# Editing a minibinder against a tyrosine-type recombinase/integrase

The target was a tyrosine-type recombinase/integrase from Hyphomicrobiales.

Target sequence: MKADVSRYEARWPIGTKERVWLDVLLYTGLRRGDAVRLGPQHVTDGIAVIKTEKSGFTVEVTIPLLSTLVETLDAGPIAQDAYICGDRGTALTKESFENVFREACRAAKVEKSAHGLRKMGATRAANAGATVAELEAIFG

Starting binder sequence: DFFKEQLPNLSASLERRIAAAKDPEIKREYEEVRDQARELDRMLRNGYDEKDLIPRFLQANIDYSKTFSKAKQ

Modelled complex:
């Protein structure tokens, strides 16, 4: 629910790596294995394109970045080749990210699990990206 | 409701960028996107179907990102 997102945002404001973690998940809907790989190299003119781990890296997903995510990424901190970074300023593995994101949720007193917040992101991204058919009509 | 949550976020981002813009061309480009966002808000209040407005909202976010990228160069 929105209350958990609000608690997380209050604990981890814009300019913290933990806020970047949340907003990447919320505004891309990516699974954690793909989210940890997303970086500036995947983005051109506000559109992220990345091949998914689930597809064996054969299927690309196209994700328009809403201004909210752009603002969070601009504030950072981010790594050179990944938006999601750890304390050393470098990209995280999927497993490390799962652990540190769960701890960030606990510190924010989030009632839902970190998995629940990720599932909210998938719903939000579907709404933001419209149906696949609508995206294809716009971008051809 | 997606538009009720996200259109205000776009508008808030635009106001911050307009207020901070030093390059007049960048400021003008953001103001054009703000005009797009204001038109979407007006259409939504006048009962337009949200589904019909999604492509225009996505274009506004793309235009925002293009101007943002120009400002960073």
């Amino acid at each position: 629910m929105k209350a958990d997102v609000s608690r997380y945002e209050a604990r981890w404001p814009i300019g913290t790596k933990e806020r970047v973690w949340l907003d990447v998940l919320l505004y891309t809907g990516l699974r954690r294995g793909d989210a940890v790989r997303l970086g500036p190299q995947h983005v051109t003119d506000g559109i992220a394109v990345i091949k998914t781990e689930k597809s064996g890296f054969t299927v690309e997903v196209t994700i328009p970045l809403l201004s909210t995510l752009v603002e969070t990424l601009d504030a950072g901190p981010i790594a050179q080749d990944a938006y999601i970074c750890g304390d050393r300023g470098t990209a995280l593995t999927k497993e490390s990210f799962e652990n540190v994101f769960r701890e960030a949720c606990r510190a924010a007193k989030v009632e839902k699990s970190a998995h629940g917040l990720r599932k909210m992101g998938a719903t939000r991204a579907a709404n933001a990206g419209a149906t696949v058919a609508e995206l294809e009509a716009i971008f051809g | 409701d997606f538009f009720k949550e996200q259109l205000p976020n776009l508008s808030a981002s635009l106001e911050r960028r307009i207020a901070a813009a030093k390059d007049p061309e960048i400021k003008r480009e953001y103001e054009e996107v703000r005009d797009q966002a204001r038109e979407l808000d007006r259409m939504l209040r006048n009962g337009y179907d949200e589904k019909d407005l999604i492509p225009r909202f996505l274009q506004a976010n793309i235009d925002y990102s293009k101007t943002f990228s120009k400002a960073k160069q």

Nothing was measured in a lab: every structure and every effect here was a computational prediction.

## F2L+Q6M+R17P+Y64F

The first mutant, F2L+Q6M+R17P+Y64F, sent computed binding sharply down, so the starting design remained the incumbent, the best so far. In that design, binder F2 and Q6 lay against target L66, binder R17 formed salt bridges with target E71 and D74, and binder Y64 hydrogen-bonded to that same E71. The mutant could not be placed reliably. Proline removed a charge and may have disrupted the first helix, but all four edits were suspects.

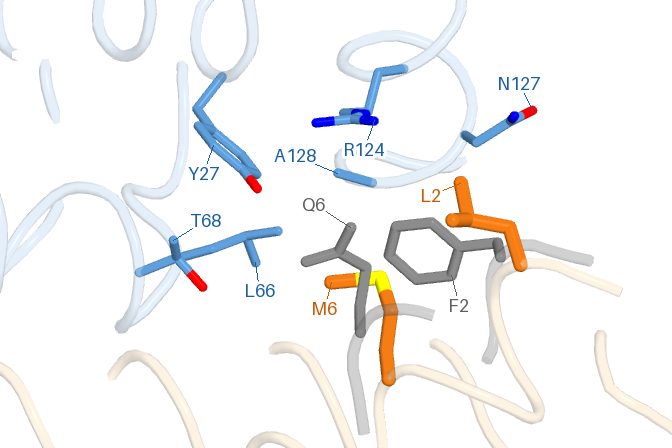
Q6M and F2L overlaid on the earlier pose near target L66, N127 and A128, with old side chains gray, new ones orange and target residues blue. Dashes in these pictures mark polar contacts in a single prediction; a bond that most other predictions lack is treated as absent in the text.

## E5W+L10H+L58M+N61S

E5W+L10H+L58M+N61S was predicted to be harmful and was dropped. Binder E5 had paired with target K2, binder L58 had rested on target P64, and binder N61 had hydrogen-bonded to the backbone of target S67. Tryptophan could not supply a salt bridge, and serine may have been too short for that hydrogen bond, although no dependable pose was available to check this.

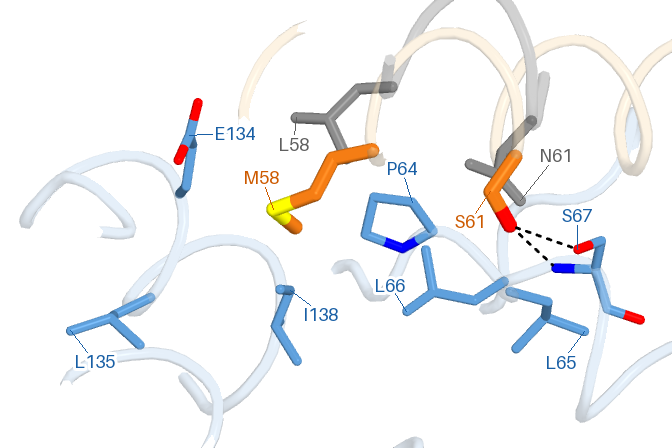
L58M and N61S near target P64, L66 and S67.

## S13Y+P55R

S13Y+P55R brought a large predicted loss, and the incumbent stayed. Binder S13 had touched target E71, while binder P55, in the third helix, had no stable partner. The mutant's placement was uncertain, and those sparse contacts did not reveal which edit mattered.

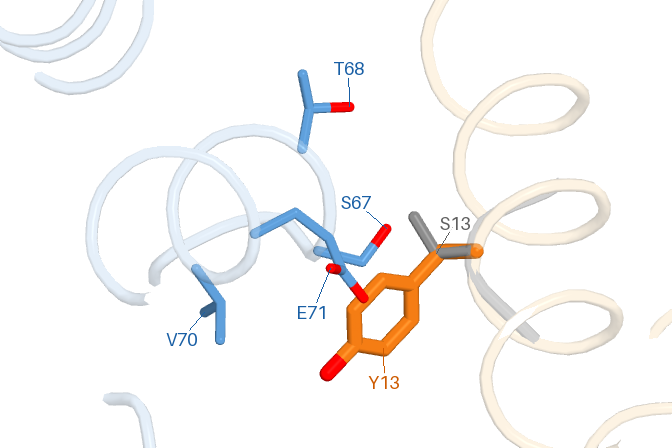
S13Y overlaid on the earlier pose beside target S67, T68 and E71.

## R17N+Y64N

With R17N+Y64N, computed binding went down, and neither edit was kept. Both original side chains had reached target E71, from different binder helices. Asparagine, short and neutral, probably replaced neither the arginine's salt bridges nor the tyrosine's contact with target S67 and V70. No trustworthy complex emerged.

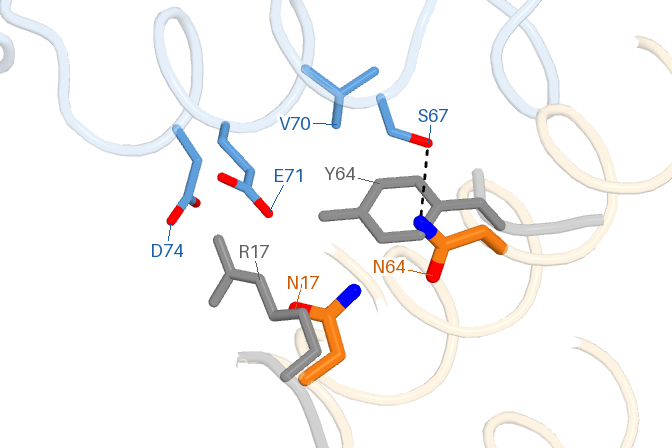
Y64N and R17N with target S67, V70, E71 and D74.

## F57W+L58P

F57W+L58P was predicted to be very harmful and was discarded. Binder F57 had only grazed target L66, while its neighbor L58 sat against target P64. Proline, lacking a backbone hydrogen-bond donor, might have distorted the third helix, or tryptophan might have crowded it. The pose was too uncertain to tell.

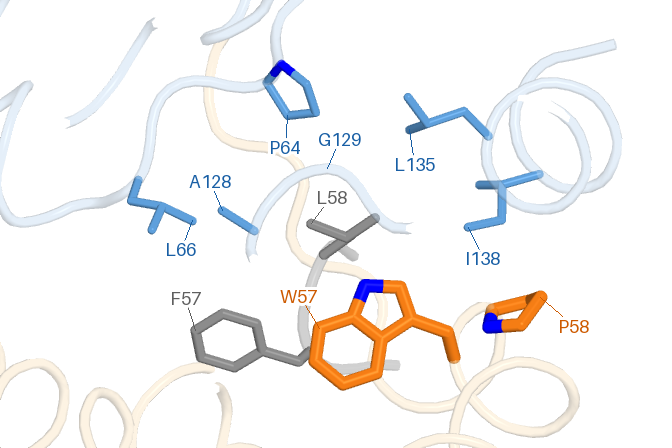
L58P and F57W overlaid on the earlier pose near target P64 and L66.

## P55I+F68K

Computed binding fell steeply for P55I+F68K, leaving the incumbent in place. The ring of binder F68 had covered target V70 and D74. A lysine might look attractive beside an aspartate, yet the mutant found no convincing position. Losing the broad aromatic surface was a plausible cause, though it could not be separated from P55I.

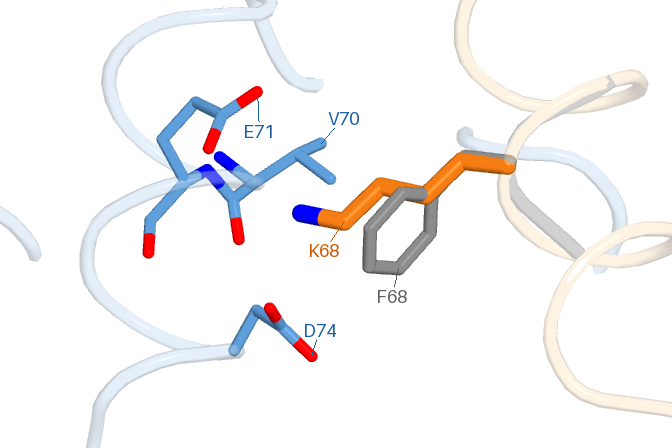
F68K overlaid on the earlier pose beside target V70, E71 and D74.

## Q6E+I54V

Q6E+I54V gave a large predicted gain and became the incumbent. Binder Q6 had simply leaned on target L66. Glutamate kept that contact, settled against target Y27, and hydrogen-bonded to target Y27 and T68. Why might so similar a side chain help? A carboxylate has two accepting oxygens, well suited to a pair of hydroxyl groups.

Meanwhile, binder V54 met target T131, where isoleucine had only brushed target A130, and binder Y64 lost contact with target V70. The new hydrogen bonds offered an appealing explanation, but the credit belonged to the pair of edits.

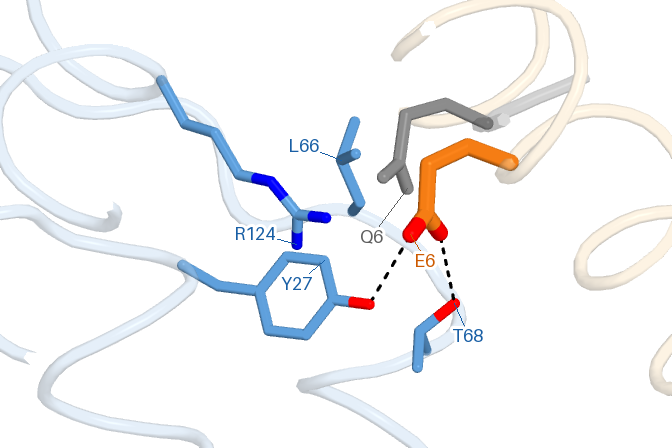
Q6E among target Y27, L66, T68 and R124.

## F2D+E6P+L58N+Q59H

F2D+E6P+L58N+Q59H produced a heavy predicted loss and was set aside. In the new incumbent, binder F2 touched target L66 and R124, and binder L58 lay against target T131 and L135. The edits made both greasy side chains polar and replaced the hydrogen-bonding glutamate with proline. Any of these could have explained why no reliable pose remained.

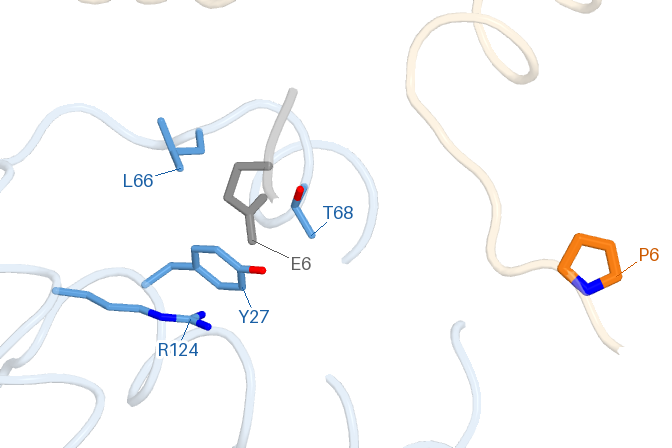
E6P overlaid on the earlier pose near target Y27, L66 and T68.

## R17Y+N61H

R17Y+N61H drove computed binding far down, so the incumbent held. Tyrosine removed the positive charge facing target E71 and D74. Binder N61 had hydrogen-bonded to both the backbone and the side chain of target S67, a geometry that a bulkier histidine might not reproduce. The mutant's own contacts could not be read with confidence.

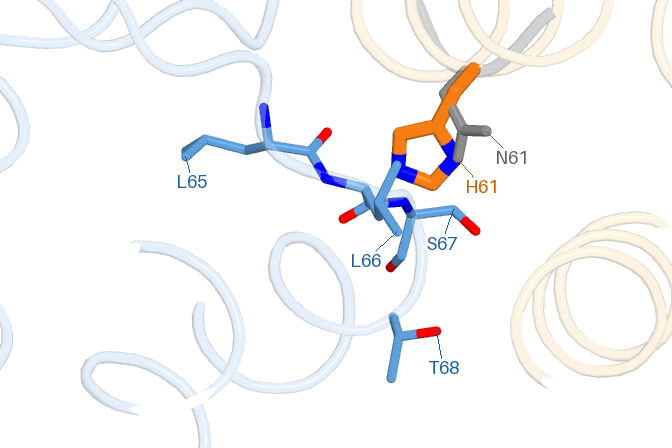
N61H overlaid on the earlier pose beside target L66 and S67.

## E6A+F57E

The mutant E6A+F57E was predicted to be strongly harmful and went no further. Alanine could not hydrogen-bond to target Y27 and T68 as glutamate had. Binder F57, by now resting on target L66, was exchanged for a charge that probably suited the leucine poorly. With no settled pose, both explanations stayed open.

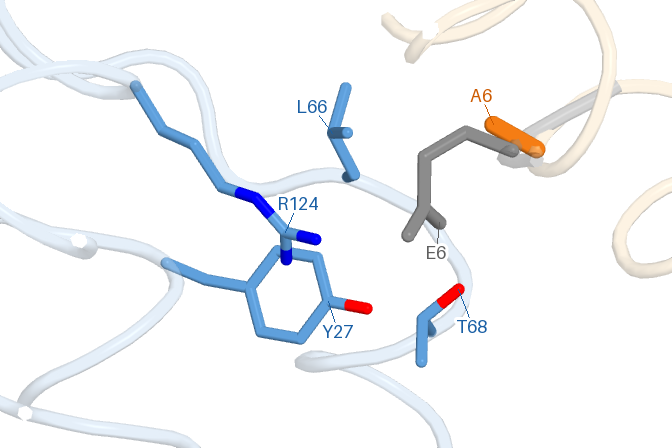
E6A overlaid on the earlier pose near target Y27, L66 and T68.

## F2Y+L58I+N61I+F68Y

A large predicted loss followed F2Y+L58I+N61I+F68Y, and all four edits were dropped. Three looked conservative, adding hydroxyls to two contacting rings and moving a leucine's branch point. The fourth, N61I, removed the amide that had held target S67. That was the most drastic change chemically, but the complex was too uncertain to assign blame.

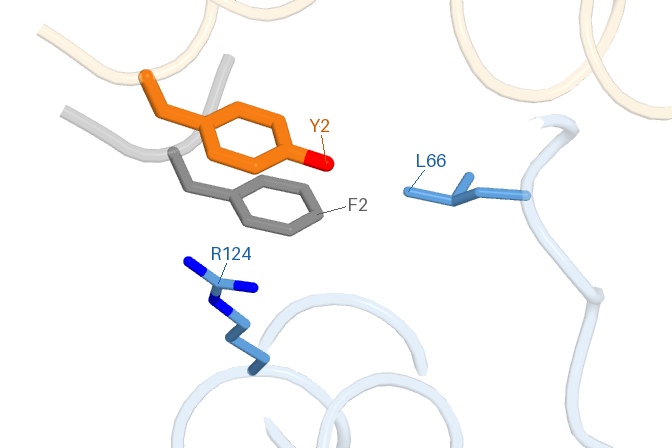
F2Y overlaid on the earlier pose beside target L66 and R124.

## S13F+V54R+A65 neighborhood: S65A+K70R

Computed binding went up with S13F+V54R+S65A+K70R, and all four edits were carried forward. Binder F13 spread across target S67, T68 and E71, where serine had reached only the last. Binder position 54 traded target T131 for N127. Binder A65 stayed at the fringe, and R70 had no steady partner.

The wider contact at binder position 13 may have contributed. It also cautioned against reading the earlier S13Y+P55R result as a ban on aromatic rings there.

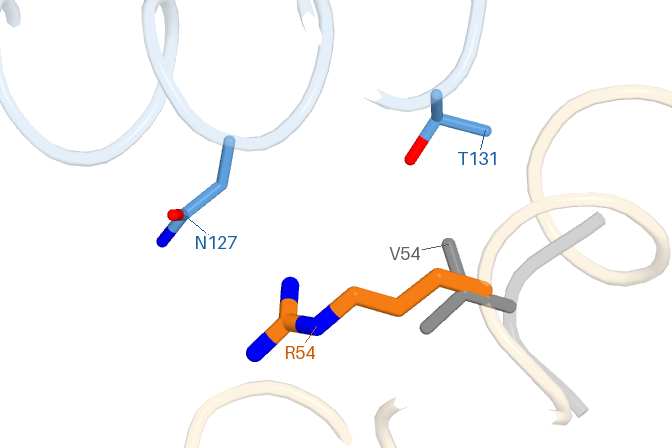
V54R with target N127 and T131.

## A65L+F68N

A65L+F68N was predicted to be very harmful and was rejected. Binder A65 had just skimmed target G46 and V70, so leucine may have lacked room. Asparagine also removed the ring lying over target V70 and D74. As with the earlier mutant lacking that ring, no credible placement emerged.

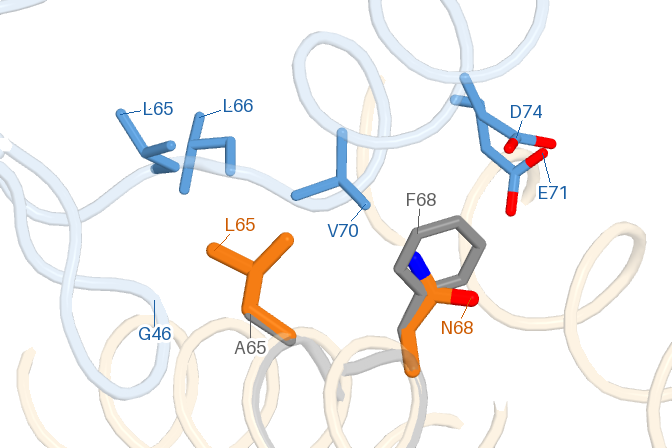
F68N and A65L overlaid on the earlier pose near target G46, V70 and D74.

## P55V+F68W

For P55V+F68W, computed binding dropped a long way, and the incumbent stayed. Yet binder W68 still covered target V70 and D74 and added a hydrogen bond to the latter. Binder position 55 moved from target E134 to I138, and binder Y64 and A65 picked up target V70 and G46, respectively. These contacts did not explain the loss: a busier interface was no guarantee of a better prediction.

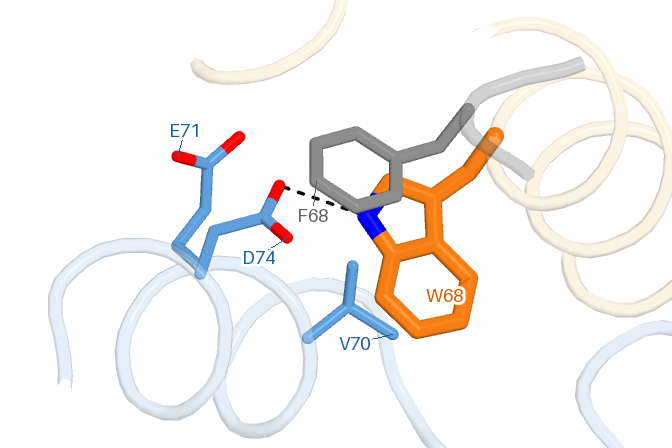
F68W beside target V70, E71 and D74.

## F2G+N9T

F2G+N9T caused a large predicted loss and was not kept. Binder F2 had rested on target L66, whereas glycine merely brushed target N127. Binder position 9 grazed target T68 both before and after. More tellingly, the unedited binder E6 lost its hydrogen bonds to target Y27 and T68. The phenylalanine may have helped seat this end of the first helix, although threonine could also have disturbed it.

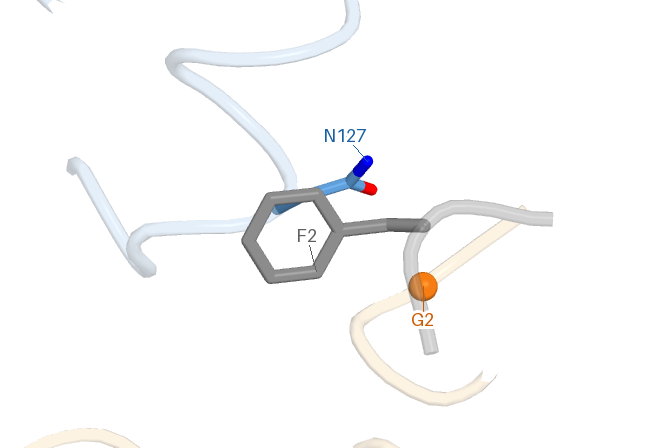
F2G near target N127, with the old binder overlaid on the new pose.

## D35G+P55R

D35G+P55R was predicted to be helpful and became the incumbent. Binder position 35, in the second helix, had no lasting target contact either way. Binder P55 had touched target E134, while arginine only skimmed target I138. Its neighbor R54 stopped packing against target N127 and, in this model, hydrogen-bonded to the backbone of target A126, N127 and G129 and paired with target E134.

The edited residues' own contacts did not explain the gain. Nor was removing proline a sufficient explanation, since three earlier mutants had done so and lost, one with this very arginine.

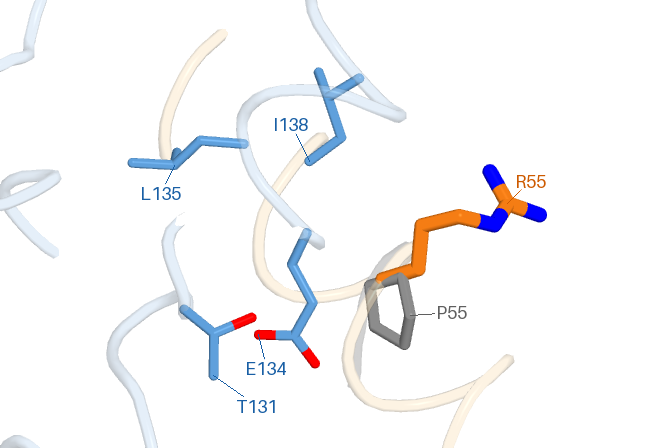
P55R near target T131, E134, L135 and I138.

## R17K+F57L

R17K+F57L lowered computed binding, and the incumbent stood. Lysine kept the salt bridge to target E71 but not the one to D74, suggesting that arginine's broad, forked tip was better at spanning both acids. Binder L57 lacked the phenylalanine's contact with target L66. Binder R16 also lost its bridge to target E71, while binder Q59 gained contact with target I138. Either edit could have been costly.

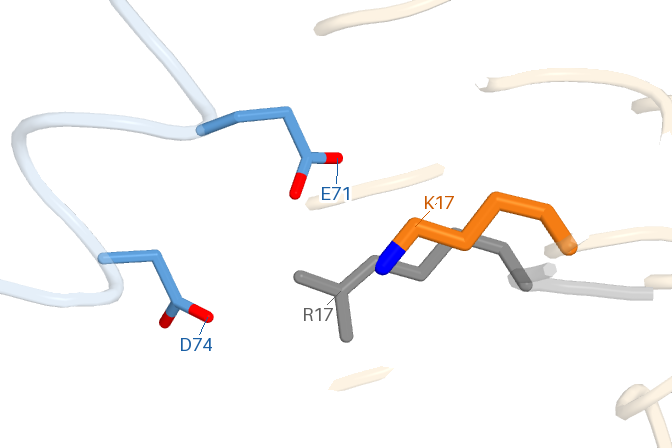
R17K with target E71 and D74.

## Q6E+S13F+D35G+I54R+P55R+S65A+K70R

The best design overall carried these seven edits. Its computed binding was far above that of the start, and its interface was predicted with confidence.

Final binder sequence: DFFKEELPNLSAFLERRIAAAKDPEIKREYEEVRGQARELDRMLRNGYDEKDLRRRFLQANIDYAKTFSRAKQ

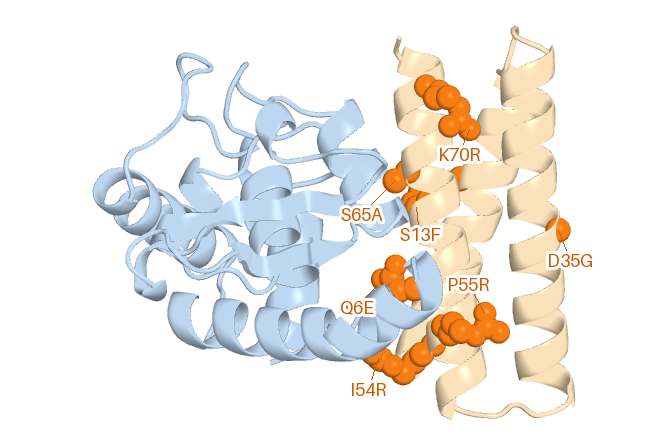
The whole final complex, with the target pale blue, the binder pale orange and side chains that differ from the start as orange spheres.

So what did this target want? Because the edits always came in groups, the lessons for single positions remained inferences. On the binder's first helix, the predictions favored phenylalanine at 2 against target L66, glutamate at 6 for the hydroxyls of target Y27 and T68, and phenylalanine at 13 across target S67, T68 and E71. The target's acidic E71 and D74 called for positive charge, supplied by binder R17 with support from R16 and K72.

On the binder's third helix, they favored arginine at 54 for target E134 and the nearby backbone, and hydrophobic side chains at 57 and 58 for target L66 and P64. Farther along came asparagine at 61 to hydrogen-bond with target S67, tyrosine at 64 for target E71, a small residue at 65, and phenylalanine at 68 over target V70 and D74.

The predictions went against mutants that put proline into helical contact positions, made the hydrophobic contacts small or polar, or gave up the salt bridges and hydrogen bonds of binder positions 6, 17 and 61. Even lookalikes, such as lysine at binder position 17 or another aromatic ring at 68, appeared only in mutants with predicted losses.